The chemical problem here is a mixed surface. The target, Ribosomal RNA large subunit methyltransferase H from Bacteria, offers a greasy strip (Leu16, Leu19, Leu123, Leu126, Phe128, Leu132, Val135, Leu136) edged with polar and charged groups: Glu13, Tyr23, Arg26, Glu139, Gln140, Arg143 and Tyr153. A binder has to cover the first without stranding the second. The binder is a 69-residue minibinder that meets this surface with helix 1, helix 2 and the loop between them. The structures and the outcomes below are all computed; none has been measured.

Target sequence: MRIEIISIGKIKERSLRTLCENYSKRIRYYSPIDIVEVKEEKIQDKRRTIDILKREAVRLHRVVRPDIAVGLDIKGRRFSSEELAEFLMRRRSQGQKELQFIIGGPLGLAPEVLDRCAVRWSLSKLTFPHELARVLVLEQIYRAFTILRGESYHK

Starting binder, the first working design: SDDAERYARLLELFEDAAELASEELMEVVYKLFKKAFKKAAKKSGSNSEDYRAARRQLEEIFREHLENN

Backbone model:
């Protein structure tokens, strides 16, 4: 099963970018993974949040496929590491060819994007900075694969 | 105060990150949160009692993560 990480914007912090690259490399041992960076809108005025989210949503609609999309959302389902591992295994065993993880920019994901996602996943009841959220998503996916293989990374 | 609330939110986020993150990731996360605390303190100053208390909690959470992992 191919994994696609669809993220708004680039990682500016070098240490987080290096971690993302390293976790992506580790995940590729278990499953093909691609990272698609969608152009972010510049946030010059917070009063324009709705307009910014709508423009980002237009770009996301071109690459997001509703049946296979997992959107990151604080109101989504919390997964234990074991539950995330089971989720990945179940989608693979059902013959699903691709799985998408959708990660918003600094303003999160537009409601219309989240409404199209088959699953919503919550890392926390509070919003992480979007660059950190991307690294955490990759780390959790990697951990889930190590659990499925009975490896010692997850303790 | 508004400052104390900001520190409490940062601490809660850091606790959640500590539950998710490996030791490798956690060192980078700790560094980022130290910067976030300094940025939050620019309005009230790094000498405030609220700032110092929150920084002690941040360091304790990080230390406990290293000891338990």
């Amino acid at each position: 099963m191919r994994i696609e990480i669809i993220s708004i914007g680039k990682i500016k912090e070098r240490s987080l970018r290096t971690l993302c690259e390293n976790y992506s490399k580790r995940i590729r041992y278990y499953s093909p993974i691609d990272i698609v960076e969608v152009k972010e809108e510049k946030i010059q005025d917070k009063r324009r949040t709705i307009d910014i989210l709508k423009r980002e949503a237009v770009r996301l609609h071109r690459v997001v496929r509703p049946d296979i999309a997992v959107g990151l959302d604080i109101k989504g389902r919390r997964f234990s590491s074991e539950e995330l591992a089971e989720f990945l295994m179940r989608r693979r065993s059902q013959g699903q060819k691709e799985l998408q993880f959708i990660i918003g920019g600094p303003l999160g994901l537009a409601p219309e994007v989240l409404d199209r996602c088959a699953v919503r996943w919550s890392l926390s009841k509070l919003t992480f900075p979007h660059e950190l959220a991307r690294v955490l998503v990759l780390e959790q996916i990697y951990r889930a694969f190590t659990i499925l293989r009975g490896e010692s990374y997850h303790k | 105060s508004d400052d104390a609330e900001r520190y409490a939110r940062l601490l809660e986020l850091f606790e959640d990150a500590a539950e998710l993150a490996s030791e490798e990731l956690m060192e980078v996360v700790y560094k980022l949160f130290k910067k976030a605390f300094k940025k939050a303190a620019k309005k009230s100053g790094s000498n405030s009692e609220d700032y110092r208390a929150a920084r002690r909690q941040l360091e304790e959470i990080f230390r406990e993560h290293l000891e338990n992992n």

## Design 1: helix 1, loop and helix 2

Problem. Take p.Leu13Gln + p.Ala17Ile + p.Ala21Val + p.Glu24Phe. Can four contact positions change together?

Solution. The predicted effect is strongly negative, and the working design stays unchanged. In it, binder Leu13 covers target Leu126, Thr127 and Phe128, Ala17 rests on Phe128, and Ala21 lightly meets Leu136, Glu139 and Arg143. Glu24 lies against Leu19 and forms a salt bridge with Arg26. The mutated binder cannot be placed reliably, so its new contacts are unknown. One likely factor is that phenylalanine has no charge to offer Arg26, but the four mutations cannot be separated.

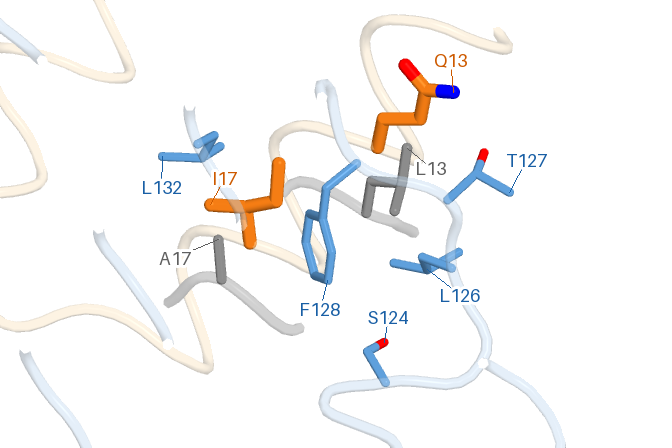
Close-up of p.Leu13Gln and p.Ala17Ile with target Ser124, Leu126, Thr127, Phe128 and Leu132; old side chains are gray, new ones orange, target residues blue. Each close-up shows one of several predicted models, with close polar atoms joined by dashes; the text goes by what most predictions agree on, which may be fewer bonds.

## Design 2: two leucines

Problem. Now take p.Glu12Leu + p.Phe33Leu, one mutation on helix 1 and one on helix 2. Does leucine serve at both places?

Solution. This pair is predicted to destabilize the complex, so neither mutation is kept. Binder Glu12 lay along target Leu126, and Leu12 meets it only lightly. Phe33 covered Leu132, and Leu33 has no lasting contact, perhaps because it is smaller and lacks the aromatic ring. Nearby, Asp16 gains Leu126 and Phe128, while Ala17 loses Phe128 and Leu20 loses Leu136.

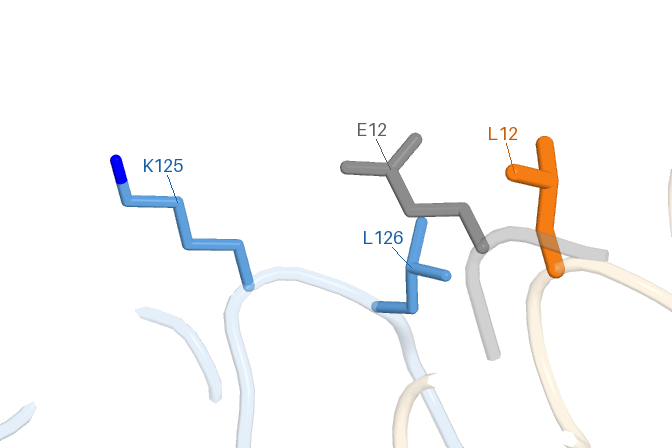
Close-up of p.Glu12Leu with target Lys125 and Leu126.

## Design 3: a charge in the loop

Problem. Consider p.Ser22Lys alone, in the loop joining helices 1 and 2. Is a long, positive side chain welcome there?

Solution. No: the complex is predicted to be greatly destabilized, and serine stays. Binder Ser22 hydrogen-bonds to target Tyr23 and Tyr153 and lies against Tyr153. Lys22 gives all of this up for a slight contact with Arg143, probably a poor exchange because both carry positive charge. Glu24 gains a hydrogen bond to Tyr23 but leaves Leu19.

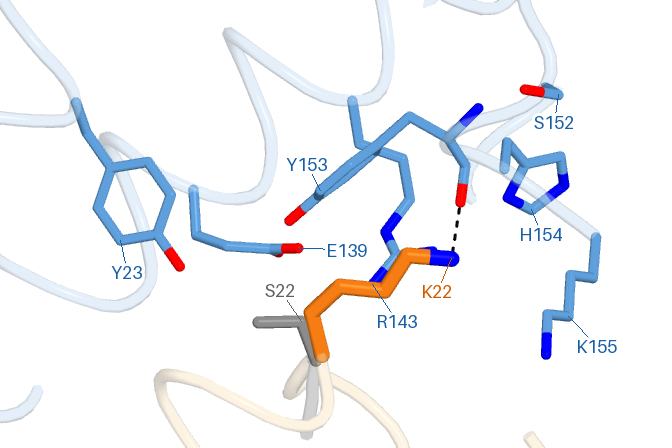
Close-up of p.Ser22Lys with target Tyr23, Glu139, Arg143, Ser152, Tyr153, His154 and Lys155.

## Design 4: helix 1 into the loop

Problem. Try p.Asp16Glu + p.Ala17Gly + p.Ala21Glu + p.Ser22Asn. Do these mostly modest swaps hold the contacts?

Solution. The predicted effect is negative by a wide margin, and nothing is carried forward. At stake were binder Asp16's hydrogen bond to target Ser124, Ala17's contact with Phe128, Ala21's light touch on Leu136, Glu139 and Arg143, and Ser22's bonds to the two tyrosines. The model gives no trustworthy position for the mutated binder. Glu21 would bring negative charge near Glu139, a possible penalty, though the blame cannot be divided.

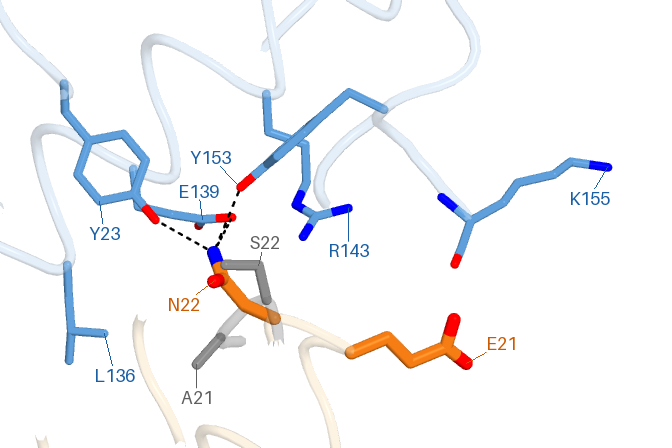
Close-up of p.Ser22Asn and p.Ala21Glu with target Tyr23, Leu136, Glu139, Arg143, Tyr153 and Lys155.

## Design 5: the loop and helix 2

Problem. What follows from p.Ser22Asn + p.Glu24Ile + p.Leu25Tyr + p.Phe33His?

Solution. A large destabilization is predicted, and the working design stands. Binder Leu25 had covered target Val135 and Glu139, and Phe33 had covered Leu132; Ser22 held Tyr23 and Tyr153, and Glu24 held Arg26. The new arrangement is too uncertain to read. Isoleucine cannot replace glutamate's charge opposite Arg26, which may contribute, but no single mutation is isolated.

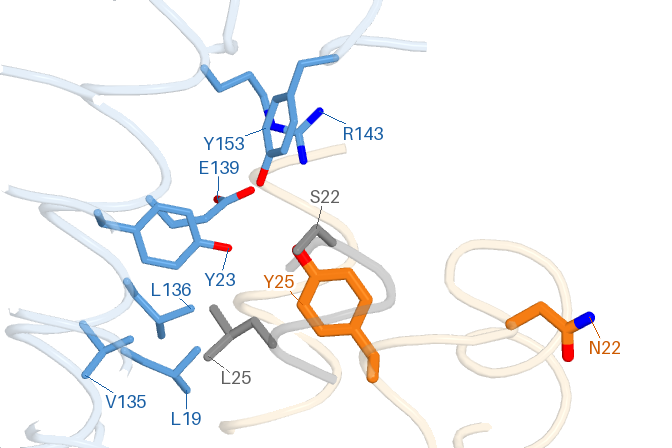
Close-up of p.Leu25Tyr and p.Ser22Asn, laid onto the earlier design's pose, with target Leu19, Tyr23, Val135, Leu136, Glu139, Arg143 and Tyr153.

## Design 6: two charges reversed

Problem. In p.Glu24Lys + p.Lys35Glu, two helix 2 residues exchange charge signs. Does the surface tolerate it?

Solution. It does not: the complex is predicted to be much less stable, and both original residues remain. Binder Glu24 paired with target Arg26, while Lys35 sat loosely near Glu13. The changed binder has no dependable pose. Each mutation would set like charge against like, a plausible reason for the loss, although their shares are unknown.

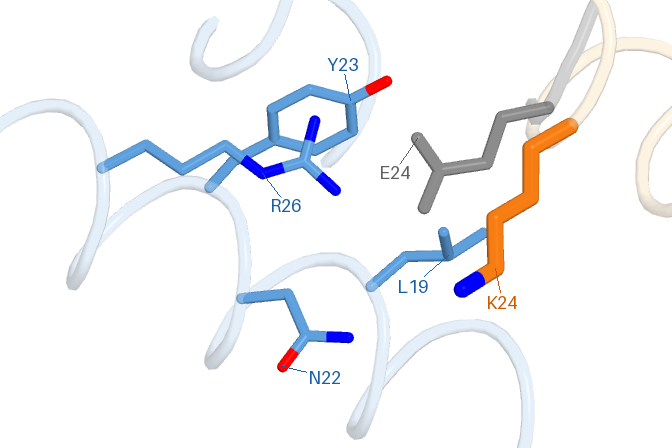
Close-up of p.Glu24Lys, laid onto the earlier design's pose, with target Leu19, Asn22, Tyr23 and Arg26.

## Design 7: a smaller residue on helix 1

Problem. The mutation p.Asp16Ala removes a charged group that hydrogen-bonds to the target. What does the complex gain or lose?

Solution. The predicted effect is positive, and Ala16 joins the working design. Binder Asp16 had bonded to target Ser124; Ala16 instead rests on Phe128. A small nonpolar side chain probably suits that aromatic neighbor better than a charged one. The gain comes despite the loss of Glu12's contact with Leu126, Ala17's with Phe128 and Glu24's with Leu19.

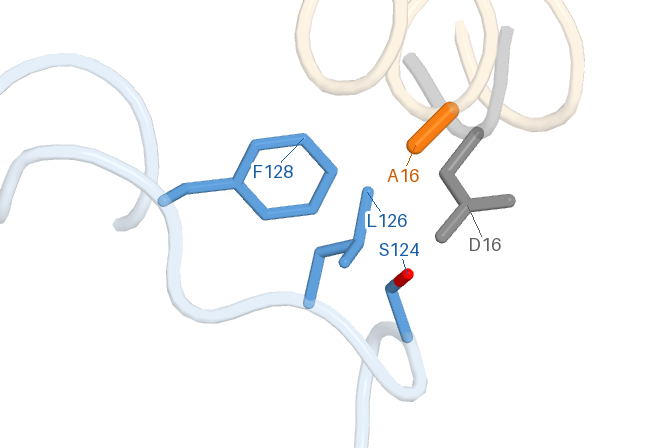
Close-up of p.Asp16Ala with target Ser124, Leu126 and Phe128.

## Design 8: a charge on helix 3

Problem. Next comes p.Arg63Glu, on a helix that faces away from the target. Does a charge reversal matter there?

Solution. Hardly: the predicted effect is neutral, and Arg63 is retained. Neither binder residue makes a lasting contact with the target. Ser22's hydrogen bond to target Glu139 disappears, with no overall change to show for it.

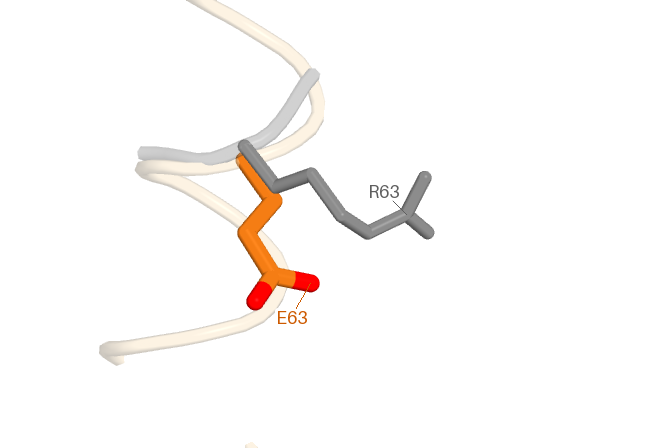
Close-up of p.Arg63Glu, with no target residue close enough to be drawn.

## Design 9: four scattered positions

Problem. Combine p.Asp2Lys + p.Leu13Val + p.Lys35Arg + p.Glu59Arg. Only position 13 starts with a lasting target contact. Is the set useful?

Solution. It is predicted to stabilize the complex, and all four mutations are carried forward. Binder Val13 keeps Leu13's contact with target Phe128. Arg35 forms a salt bridge with Glu13 where Lys35 had no steady partner, and this pairing of opposite charges may help. Positions 2 and 59 touch nothing lasting before or after, and the individual contributions remain unknown.

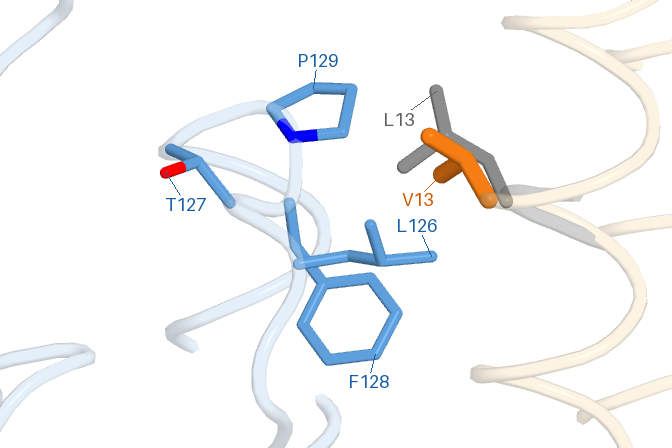
Close-up of p.Leu13Val with target Leu126, Thr127, Phe128 and Pro129.

## Design 10: one aromatic for another

Problem. With p.Phe33Tyr, helix 2 keeps its ring and gains a hydroxyl. Is that an advantage?

Solution. No real difference is predicted, and Phe33 stays. The binder's phenylalanine lightly meets target Leu132; tyrosine does the same and also brushes Pro129. Both are aromatic and similar in size, which fits the even result.

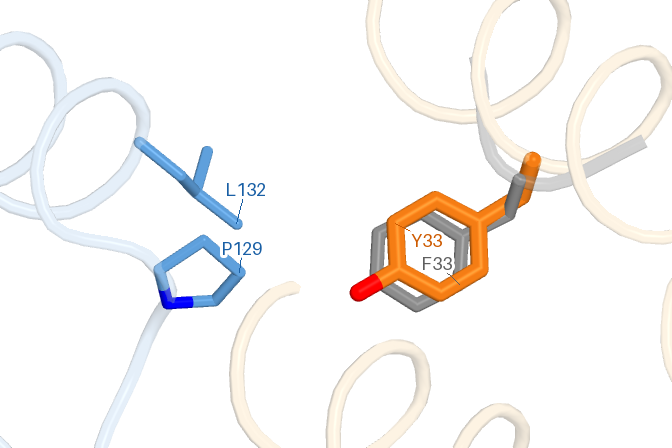
Close-up of p.Phe33Tyr with target Pro129 and Leu132.

## Design 11: a second salt bridge

Problem. Suppose p.Glu24Asp + p.Leu32Arg are made together on helix 2. Can new charge pairing pay for lost greasy cover?

Solution. The pair is predicted to destabilize the complex severely, and it is dropped. Binder Asp24 keeps the salt bridge to target Arg26. Arg32 gains one with Glu13 and lies against Pro129, but gives up Leu32's contact with Leu16. Losing that nonpolar match may outweigh the added charge pair, though the shorter Asp24 could also matter.

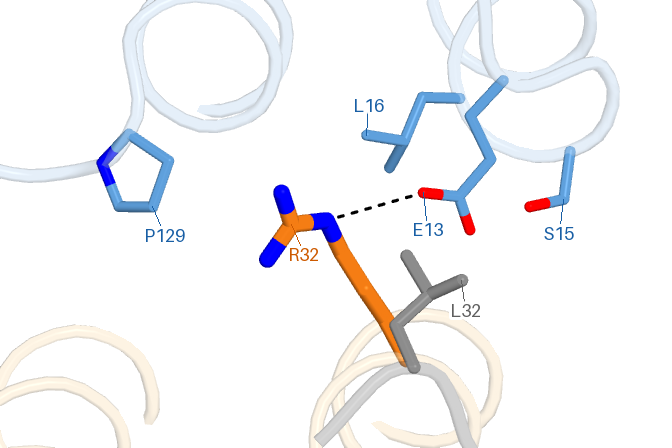
Close-up of p.Leu32Arg with target Glu13, Ser15, Leu16 and Pro129.

## Design 12: a distant loop

Problem. Does p.Ser46Ala, in the loop after helix 2, alter binding?

Solution. The predicted result is essentially unchanged, so Ser46 remains. Neither side chain makes a steady contact with the target, in keeping with the flat outcome.

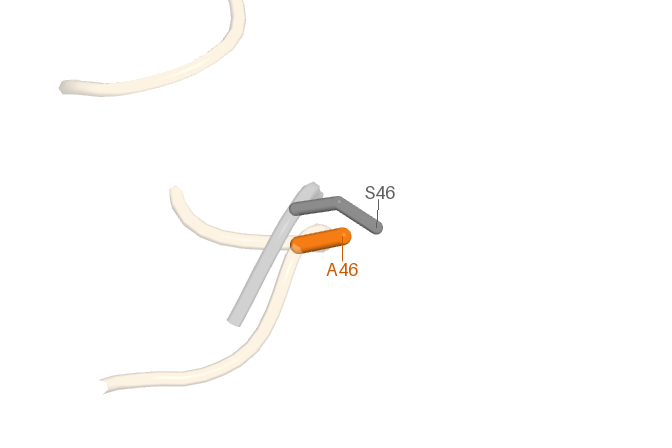
Close-up of p.Ser46Ala, with no target residue close enough to be drawn.

## Design 13: trimming two leucines

Problem. Both p.Leu20Ser, at the end of helix 1, and p.Leu25Val, on helix 2, shorten a greasy side chain. How much does this cost?

Solution. Little, it seems: the predicted effect is about neutral, and both leucines stay. Binder Leu20 covers target Leu123 and Phe128, and its backbone hydrogen-bonds to Gln140. Ser20 loses these, and its backbone bonds to Arg143 instead. Val25 keeps Val135, leaves Leu136 and Glu139, and gains Tyr23, to which Glu24 now hydrogen-bonds. These gains may offset the losses.

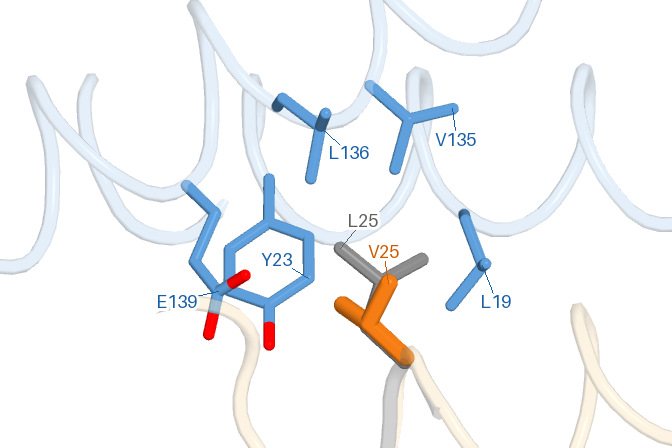
Close-up of p.Leu25Val with target Leu19, Tyr23, Val135, Leu136 and Glu139.

## Design 14: leucine again at position 13

Problem. Here p.Val13Leu restores the original residue, while p.Glu24Phe puts an aromatic on helix 2. Does more greasy surface help?

Solution. The predicted effect is strongly negative, and Val13 and Glu24 are kept. Binder Leu13 holds target Phe128 and adds Leu126, so contact is not lost there. Phe24 reaches Leu19 but forfeits the salt bridge with Arg26, a likely cost, and Leu25 loses Leu136. The pair does not show which mutation does the harm.

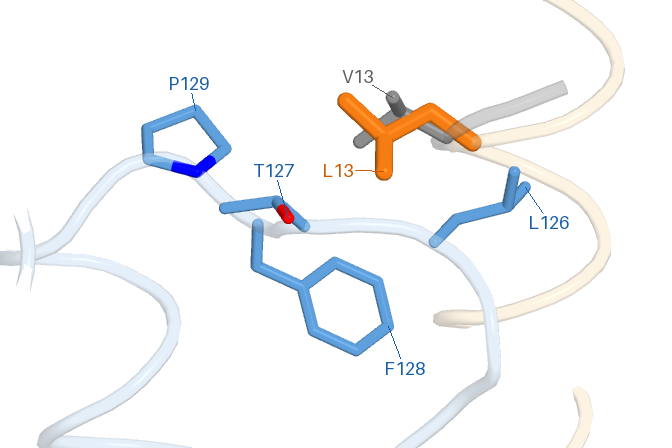
Close-up of p.Val13Leu with target Leu126, Thr127, Phe128 and Pro129.

## Design 15: valines on helix 2

Problem. Can p.Glu23Val + p.Ala40Val matter when neither position has a lasting target contact?

Solution. Yes: the pair is predicted to stabilize the complex, and both valines enter the working design. Neither gains a steady contact with the target, and no other contact changes. The interface therefore does not explain the improvement.

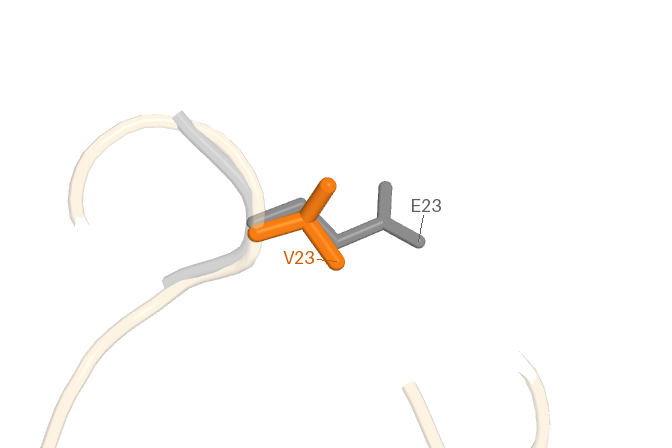
Close-up of p.Glu23Val, with no target residue close enough to be drawn.

## Design 16: lysine at the greasy center

Problem. The single mutation p.Leu25Lys places a charge on helix 2. Will the surface accept it?

Solution. A large destabilization is predicted, and Leu25 is retained. This binder leucine covers target Val135, Leu136 and Glu139. The lysine version has no reliable pose, so its contacts cannot be described. A charged group is probably a poor match for Val135 and Leu136, even with Glu139 nearby.

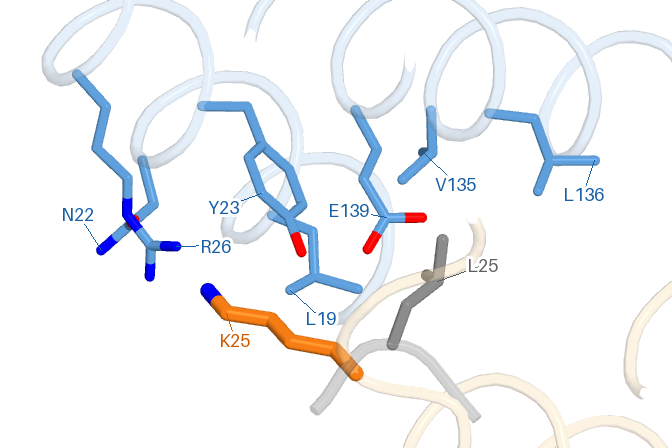
Close-up of p.Leu25Lys, laid onto the earlier design's pose, with target Leu19, Asn22, Tyr23, Arg26, Val135, Leu136 and Glu139.

## Design 17: a larger residue in the loop

Problem. Finally, p.Ala21Ile enlarges a small loop residue. Is there space for it?

Solution. Apparently not: the mutation is predicted to destabilize the complex greatly, and Ala21 stays. Binder Ile21 makes the same light contacts with target Leu136, Glu139 and Arg143 as alanine did. Around it, Leu20 and Leu25 lose Leu136, and Ser22 loses its hydrogen bond to Glu139, while Ser22 gains contact with Tyr153 and Leu25 with Leu19. The added bulk may be what disturbs these neighbors.

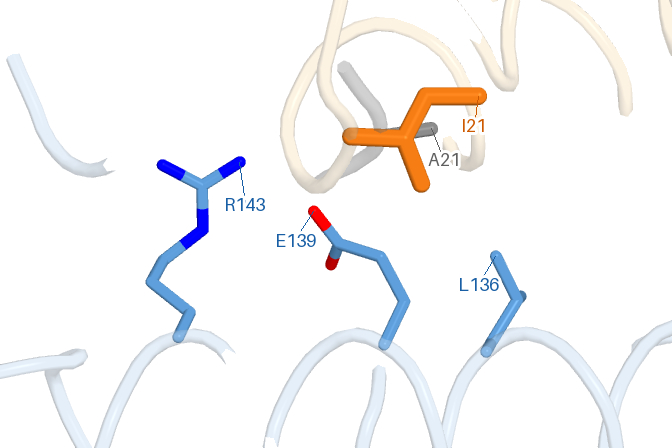
Close-up of p.Ala21Ile with target Leu136, Glu139 and Arg143.

## What this target wants from a binder

The best design is the working design after p.Glu23Val + p.Ala40Val, predicted to be far better than the start. It carries seven mutations: p.Asp2Lys, p.Leu13Val, p.Asp16Ala, p.Glu23Val, p.Lys35Arg, p.Ala40Val and p.Glu59Arg.

Final binder: SKDAERYARLLEVFEAAAELASVELMEVVYKLFKRAFKKVAKKSGSNSEDYRAARRQLREIFREHLENN

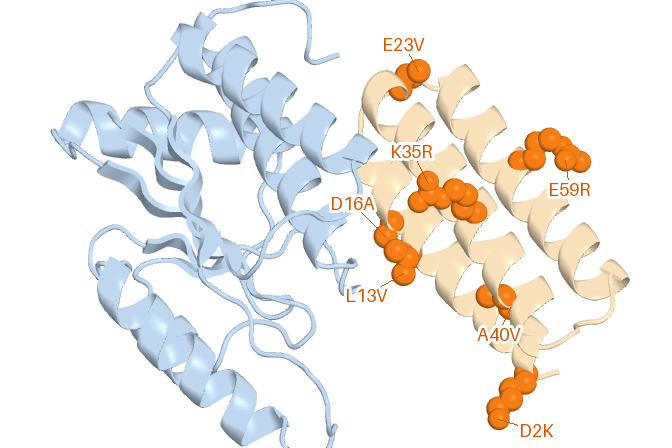
The whole final complex, with the target pale blue, the binder pale orange, and the side chains that differ from the start as orange spheres.

The predictions favor nonpolar side chains on the binder's inner faces. Val13 and Ala16 meet target Phe128, Val28 meets Leu19, and Leu32 meets Leu16. At position 25 a nonpolar residue looks necessary: lysine alone fails badly, while valine, tested beside p.Leu20Ser, costs little. Position 33 accepts either phenylalanine or tyrosine.

Charges are best placed opposite their partners. Glu24 faces target Arg26, and every design that changes it does far worse, though always alongside other mutations. Arg35 faces Glu13 and arrived within a favorable set.

The loop favors small residues. Ser22 hydrogen-bonds to Tyr23, Glu139 and Tyr153, and lysine there is strongly unfavorable. Ala21 should stay small, since isoleucine alone is costly. Things to avoid, then, are bulk at 21, positive charge at 22 or 25, and the loss of negative charge at 24. The gain from Val23 and Val40 is a reminder that interface contacts do not account for everything.